# A minibinder against a Finegoldia ATP-binding cassette protein

The starting design is an 88-residue helical minibinder that rests its third, fourth and fifth helices against an ATP-binding cassette domain-containing protein from Finegoldia. All structures and binding outcomes here come from computation, not measurement.

Target sequence: MEKIIKLSNVSKKFGSKEIFRDLNLEIFENEIVGFVGENGIGKSVLFKIIAGLENPNVGSVEVFGIKIGKERDFAPNTGILVDSPGFIEYYDGFTNLKMLAEINDKISDNDIKSIMKKLGLDPENKTKLKNYSLGMKQKLGICQAIMENQKLIMLDEPFNALDEETNRIMINLIKSLKKEGKTILIISHQLQSLKEISDRVFIIKNQNISDFNLKNVN

Starting design: MTKEEKEALEKYVSEKIDKGISNIDKLFDEVSELLNSDDLIVLFYILVKALVKKENVSANIAYAKVLKLIKKKISEEEFYELYKELKK

This is the structural model for those sequences.
Amino acid sequence: MEKIIKLSNVSKKFGSKEIFRDLNLEIFENEIVGFVGENGIGKSVLFKIIAGLENPNVGSVEVFGIKIGKERDFAPNTGILVDSPGFIEYYDGFTNLKMLAEINDKISDNDIKSIMKKLGLDPENKTKLKNYSLGMKQKLGICQAIMENQKLIMLDEPFNALDEETNRIMINLIKSLKKEGKTILIISHQLQSLKEISDRVFIIKNQNISDFNLKNVN
Amino acid sequence: MTKEEKEALEKYVSEKIDKGISNIDKLFDEVSELLNSDDLIVLFYILVKALVKKENVSANIAYAKVLKLIKKKISEEEFYELYKELKK
Repeated sequence: MEKIIKLSNVSKKFGSKEIFRDLNLEIFENEIVGFVGENGIGKSVLFKIIAGLENPNVGSVEVFGIKIGKERDFAPNTGILVDSPGFIEYYDGFTNLKMLAEINDKISDNDIKSIMKKLGLDPENKTKLKNYSLGMKQKLGICQAIMENQKLIMLDEPFNALDEETNRIMINLIKSLKKEGKTILIISHQLQSLKEISDRVFIIKNQNISDFNLKNVN
Repeated sequence: MTKEEKEALEKYVSEKIDKGISNIDKLFDEVSELLNSDDLIVLFYILVKALVKKENVSANIAYAKVLKLIKKKISEEEFYELYKELKK
């Protein structure tokens, strides 16, 4: 079992607010790892640090054996959904994904349309994103995080704003991605969904991370 | 921006990123102050492609970082208009 993420003695603060203190964490390939925690900014900051979108003040971050912030700025082969994904609100959904896909030129228009349909989005819908429901924007954000065959996928609250049917589709998609050999990190407060799909779950509390037992969650 | 200017910018950005410059914010600030706002769409794609090439990173990570920098300079609507002109 290969270690793909290693945080060593990571500390992070914004001004006087300490987010992490001496954090150590290891994630292995082909895991679904859930993260829960109290209200606050620590959960999303963890994903940003792993991706290279935020730098720790102290410590080191390795992803796929590469030191982030030293050897490379960003985690390789990683799809991420944190915060707003940087979509342009005056474009439709397909055009937003096409702008991203043009950067690598690895996938076709039909590949983009296929992933949109899988998540219940109509690729021919010309509605501007500013008129999308929160659920539609969430689905589009997941499309962009997975559409280019990324090996590491990090999703911040992927179950938010989804109805029950779409939530089931998302759970099945995540299980399918693991079957394909992907490693998936998920922040969610929906404990039943995490219980169904996660191999391990951690709780973010007291500026650190520890194991969280979901067996006793109703 | 002329073809020669674009090629010189591409080479400059690529060299800075290849040499392990980890502070893309500083590179963006330096270069963007030398450009007309109409050329920011060109800088956007040059920076994103250079990061993707050097980092072997998923495009959405590089895209998100550079778009955040662009939004410090121009609005989403202005960026959209530049994109439309580029695609003509």

At one end of the interface, binder residues L51, V57, I61 and K65 surround F74 in a target loop. In the middle, the binder's S58 and N60 hydrogen-bond to the backbone of a target strand, while its Y45, V48, A59 and Y63 cover I103 on a target helix. At the other end, the binder's fifth helix lies across target I88, Y91, M99 and E102.

## Design 1: E76D

The swap E76D, in the binder's fifth helix, is predicted to boost binding. The glutamate only grazes target F87 and E89, and the shorter aspartate grazes F87 alone, so local contacts do not explain the gain. Farther away, binder I21 picks up target G69 and K70, and binder S22 hydrogen-bonds to target D73. This becomes the working design, the base for further swaps.

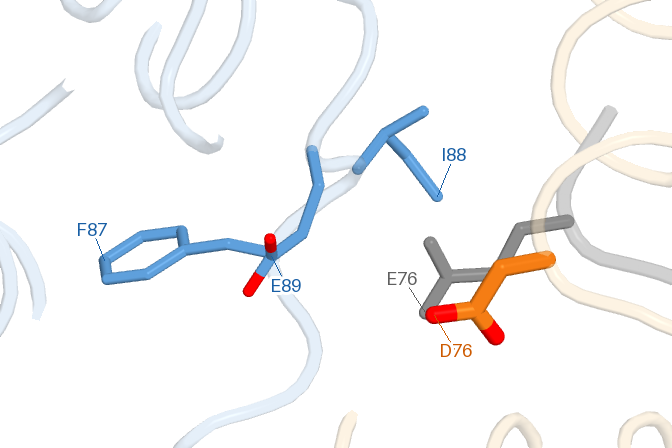
E76D near target F87, I88 and E89, with the old side chain in gray, the new one in orange and target residues in blue. The close-ups each come from a single predicted structure, whose polar contacts are dashed; some don't hold up in repeat predictions, and the text doesn't count them.

## Design 2: V48W and V57W

Together, V48W in the third helix and V57W in the following loop are predicted to diminish binding sharply. The valines sit against target I103 and F74, respectively; with two tryptophans, the binder cannot be placed reliably. The large rings probably overfill the available space, though either or both could be responsible. Neither swap is kept.

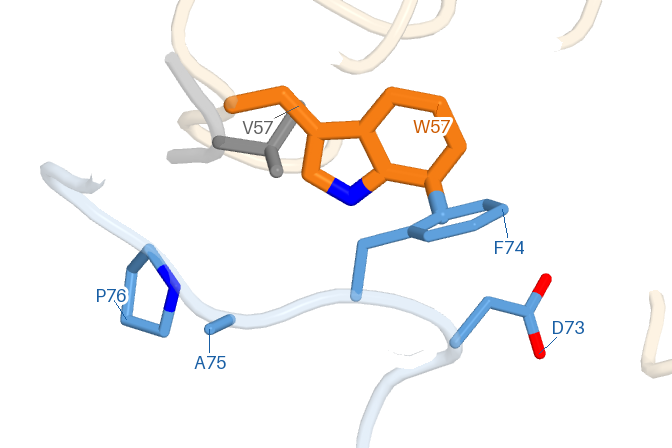
V57W beside target D73, F74, A75 and P76.

## Design 3: V48A and E55Q

Pairing V48A with E55Q, both in the third helix, is predicted to boost binding greatly. Alanine still reaches target I103. E55 holds a negative charge close to target D73, whereas neutral glutamine keeps the hydrogen bond to that residue's backbone and adds one to its side chain. Binder I24 also settles against target D73 and F74. Relief of charge repulsion is a plausible reason, but its share cannot be separated from the alanine's. Both swaps enter the working design.

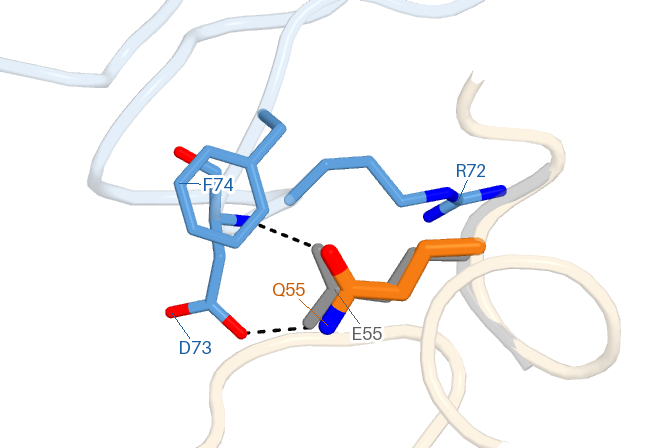
E55Q with target R72, D73 and F74.

## Design 4: K65N and K84M

Replacing two lysines, through K65N in the fourth helix and K84M in the fifth, is predicted to diminish binding. Asparagine stays against target F74, but methionine gives up the lysine's contact with target Y91, and binder I24 leaves target D73 and F74. The lost packing may account for the decline, although neither swap is tested alone. Both lysines stay.

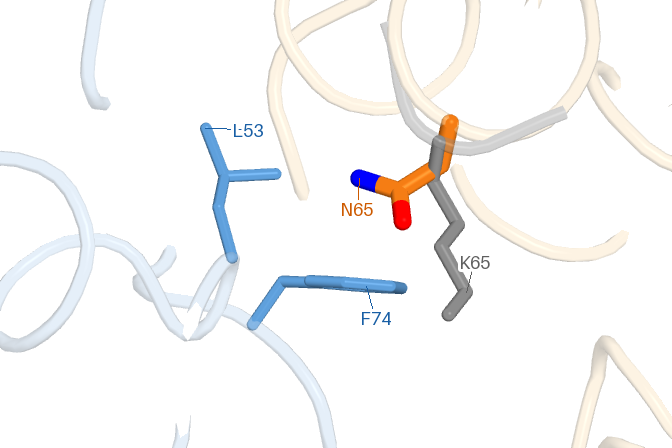
K65N next to target L53 and F74.

## Design 5: N60S

Near the start of the fourth helix, N60S is predicted to diminish binding. The asparagine hydrogen-bonds to the backbone of target I80 and to target Q144, while serine only brushes these residues and their neighbors. It seems too short to bridge the target's strand and helix as the amide does. The working design retains N60.

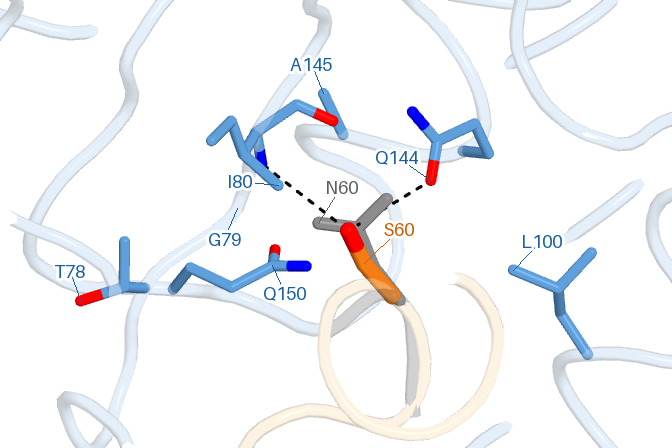
N60S among target G79, I80, L100 and Q144.

## Design 6: Y63D

Y63D, in the fourth helix, is predicted to leave binding about the same. Tyrosine lies against target L100 and I103 and hydrogen-bonds to the backbone of target G86; aspartate retains only the L100 contact. The contacts do not explain why so drastic a change is tolerated, and the ring may contribute less than its position suggests. The swap is not adopted.

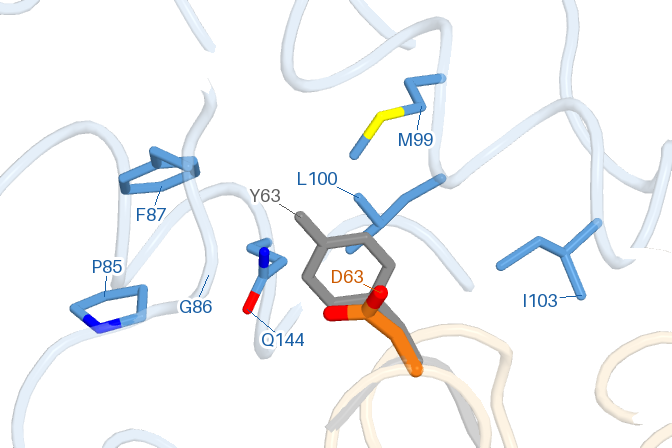
Y63D with target G86, L100 and I103.

## Design 7: I61Q and Y63H

The fourth-helix swaps I61Q and Y63H are predicted to diminish binding severely. Isoleucine nestles among target F74, T78 and I80, whereas glutamine meets only target L53. Histidine keeps the tyrosine's contact with target L100 and adds I88, but loses I103 and the bond to G86. Since position 63 tolerates aspartate, a polar amide in the largely hydrophobic site of I61 is the likelier cause, though the pairing leaves this unproven. Both swaps are dropped.

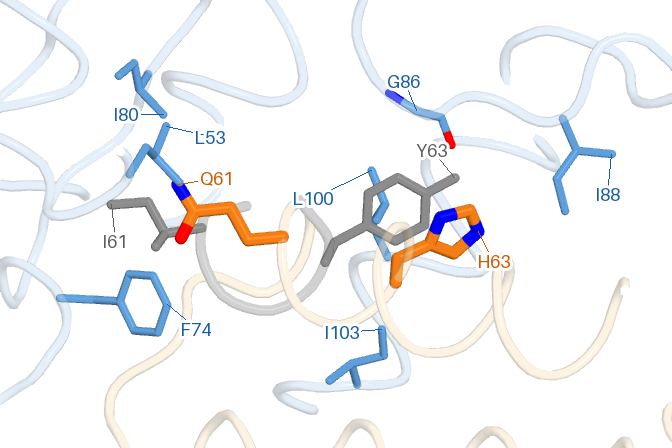
I61Q and Y63H amid target L53, F74, I80, I88, L100 and I103.

## Design 8: S58R and K65M

Combining S58R, in the loop before the fourth helix, with K65M is predicted to diminish binding by a wide margin. Serine's hydrogen bond to the backbone of target T78 disappears, and arginine lies against target F74 and I80 instead. Methionine loses the lysine's hold on F74. A long side chain at position 58 may prevent a close approach to the strand, but either swap could contribute. The working design is unchanged.

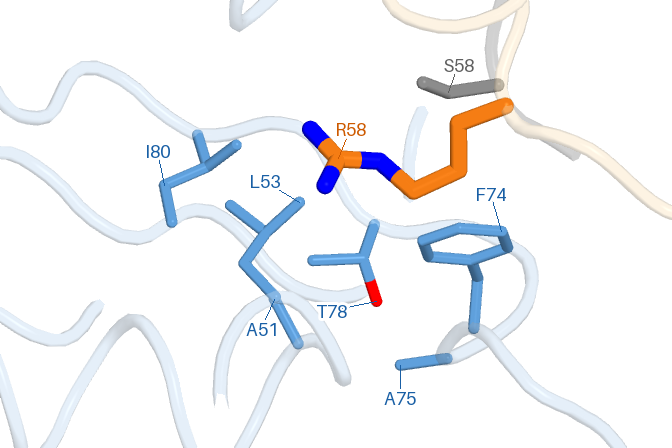
S58R near target F74, T78 and I80, with the old binder laid onto the new pose.

## Design 9: S22M and I24L

S22M, in the binder's first loop, and I24L, in its second helix, are together predicted to diminish binding. The backbone hydrogen bond from position 22 to target D73 fades to a glancing contact. Leucine touches only target F74, where isoleucine also touches D73, and binder Q55 loses its bond to the D73 side chain. These losses suggest a looser grip on the target loop, and the pair is set aside.

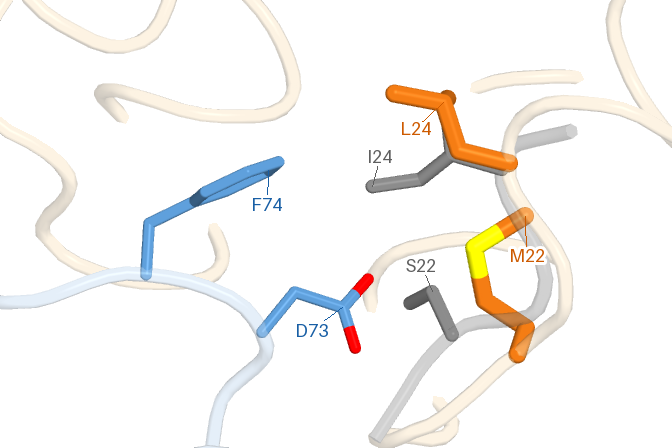
S22M and I24L beside target D73 and F74.

## Design 10: V57S

On its own, the loop swap V57S is predicted to boost binding. Both valine and serine contact target F74, but binder I21 shifts from target G69, K70 and E71 onto D73 and F74, gaining a backbone hydrogen bond to D73. A small polar residue may suit this binder loop better than a hydrophobic one, although its own contacts show no clear reason. S57 joins the working design.

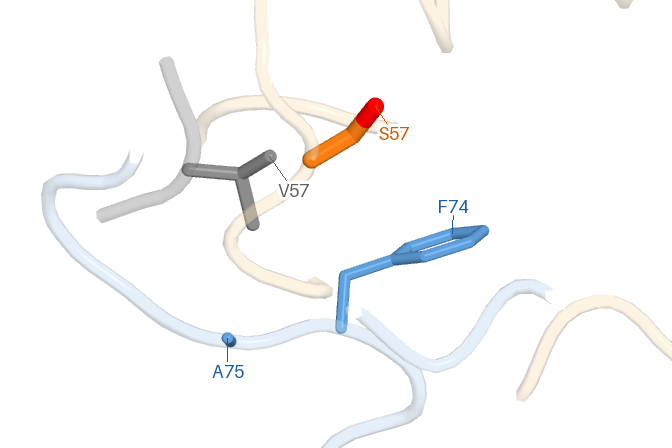
V57S against target F74 and A75.

## Design 11: N56G

Predicted binding holds steady with N56G, in the same loop. Asparagine rests on target R72 and P76, while glycine merely skims P76. That side-chain packing appears dispensable, or perhaps glycine's backbone freedom makes up for it. The working design keeps N56.

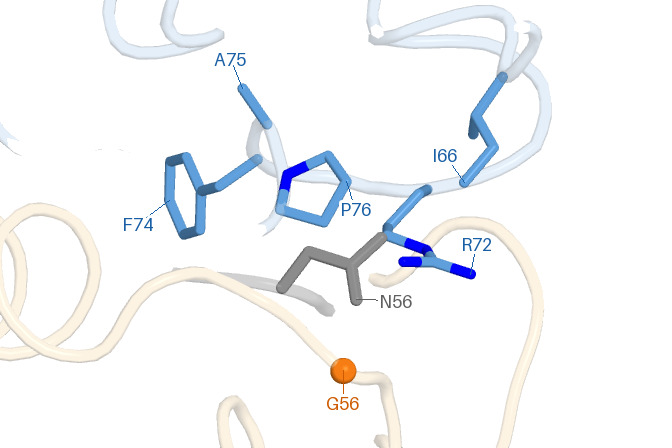
N56G near target R72, F74 and P76.

## Design 12: L67K

Introducing a charge into the fourth helix with L67K makes little difference to predicted binding. Leucine touches target I88, and lysine touches both G86 and I88. The hydrocarbon stretch of the lysine can probably stand in for leucine here. The swap is not carried forward.

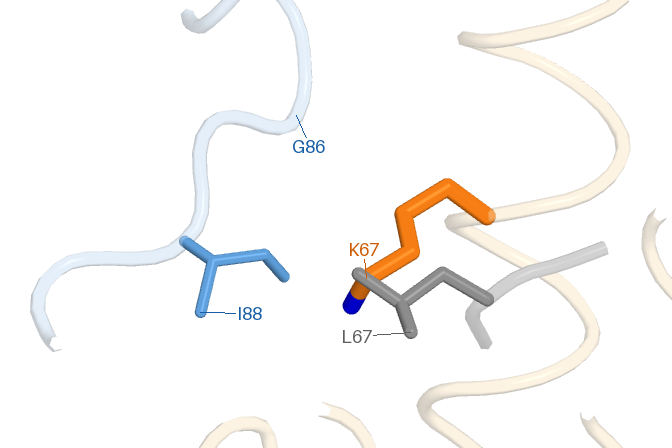
L67K alongside target G86 and I88.

## Design 13: Q55N

Shortening the third-helix amide with Q55N is predicted to diminish binding. Glutamine spans target R72, D73 and F74. Asparagine still hydrogen-bonds to D73 and F74 but no longer rests on R72, and binder N56 loses that target residue too. Glutamine's reach may therefore matter as well as its neutrality, though contacts gained elsewhere make this reading uncertain. Q55 stays.

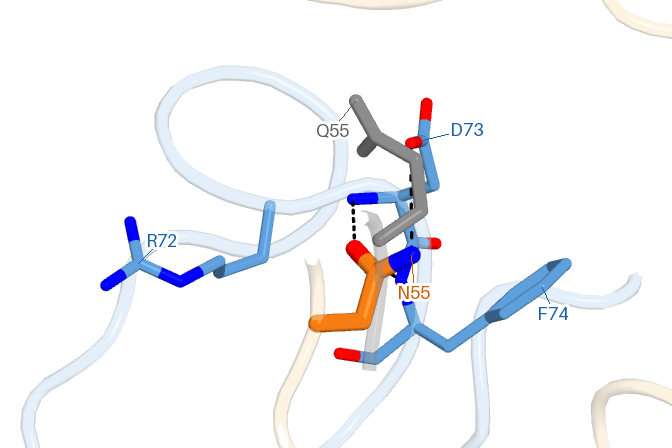
Q55N with target R72, D73 and F74.

## Design 14: I21V

In the first loop, I21V is predicted to have no appreciable effect on binding. Isoleucine contacts target D73 and F74, whereas valine lies along target G69 through R72, and binder S22 takes over hydrogen bonding to D73. The binder loop seems to have two comparable ways of meeting the target. I21 remains in the working design.

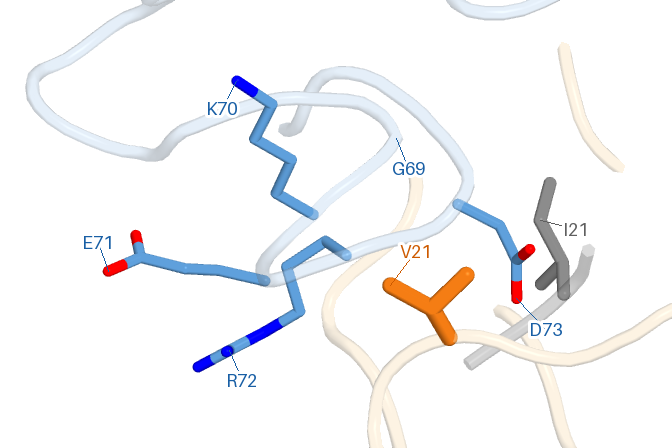
I21V along target G69 through D73, with the old binder laid onto the new pose.

## Design 15: S57T

S57T leaves predicted binding essentially level. Threonine meets target F74 just as serine does. Because it is branched like valine but carries a hydroxyl like serine, the result hints that polarity matters more than branching at this loop position. The working design continues with serine.

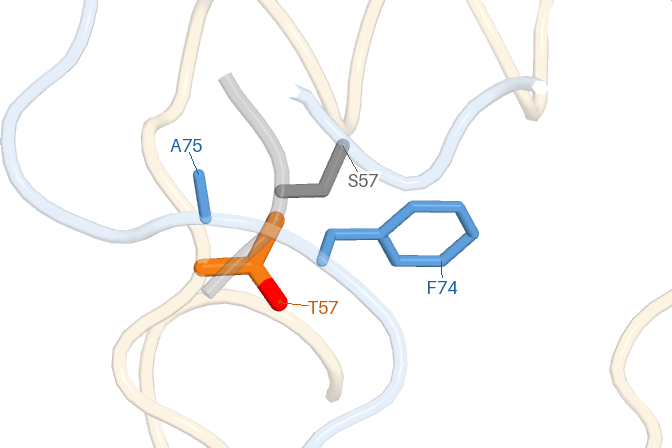
S57T next to target F74 and A75.

## Design 16: S22V and E77K

Making S22V in the first loop along with E77K in the fifth helix is predicted to boost binding. S22 has no lasting target contact in the working design, while valine's backbone hydrogen-bonds to target D73. Lysine loses the glutamate's hydrogen bond to target Y90 but still lies against that residue. Valine may steady the loop, and lysine may be more comfortable near acidic target E89; their effects cannot be told apart. Both swaps are kept.

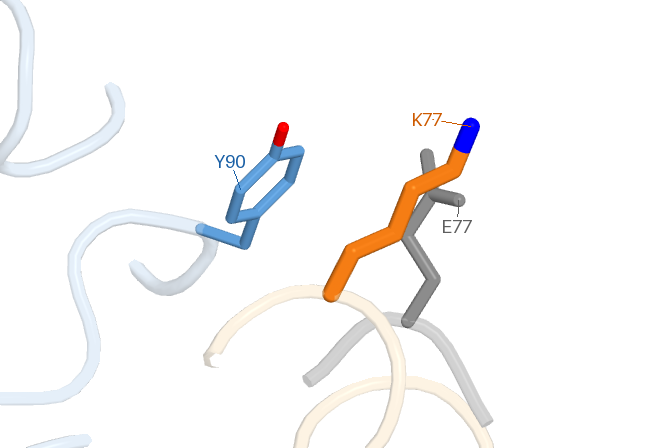
E77K beside target Y90.

## Design 17: I61V and Y80K

With I61V in the fourth helix and Y80K in the fifth, predicted binding hardly moves. Valine preserves the isoleucine's contacts with target A51, L53, F74 and T78. Lysine, like tyrosine, lies on target Y90 and Y91 and bonds to Y91 through its backbone, although it brings a positive charge near target K128. Preserved packing probably explains the tolerance, unless opposing effects cancel. Neither swap is adopted.

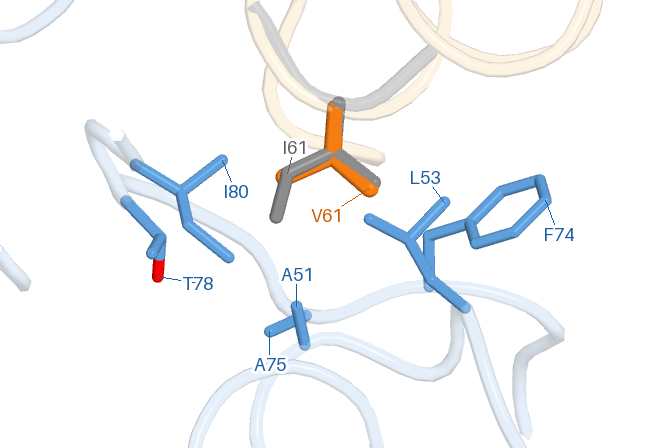
I61V among target A51, L53, F74 and T78.

## The resulting design and what the target wants

Design 16 is the best overall. Its accumulated swaps, S22V, V48A, E55Q, V57S, E76D and E77K, are predicted to boost binding greatly over the start, and its interface is modelled with confidence.

Final design: MTKEEKEALEKYVSEKIDKGIVNIDKLFDEVSELLNSDDLIVLFYILAKALVKKQNSSANIAYAKVLKLIKKKISDKEFYELYKELKK

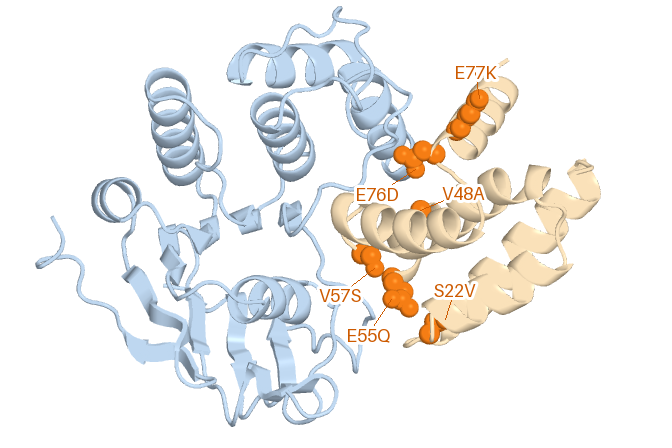
The whole final complex, with the target in pale blue, the binder in pale orange and side chains that differ from the start as orange spheres.

The predictions favor a binder that closely wraps target D73 and F74. That means a neutral amide with glutamine's reach at binder position 55, a small hydroxyl-bearing residue at 57, and a branched hydrophobic residue at 61, supported by I24 and K65. Along the target strand, they favor asparagine at binder position 60, bridging target I80 and Q144. Binder S58 supplies further hydrogen bonds to the target backbone, though the evidence for positions 24, 58, 61 and 65 comes only from paired swaps.

Elsewhere, the favored design has aspartate at 76 and, again from paired swaps, alanine at 48 against target I103, valine at 22 and lysine at 77. Binder positions 21, 56, 63, 67 and 80 appear tolerant of some change. The predictions argue against shortening Q55 or N60 and, less directly, against an acid facing target D73, a polar residue at 61, or bulky side chains at 48, 57 and 58.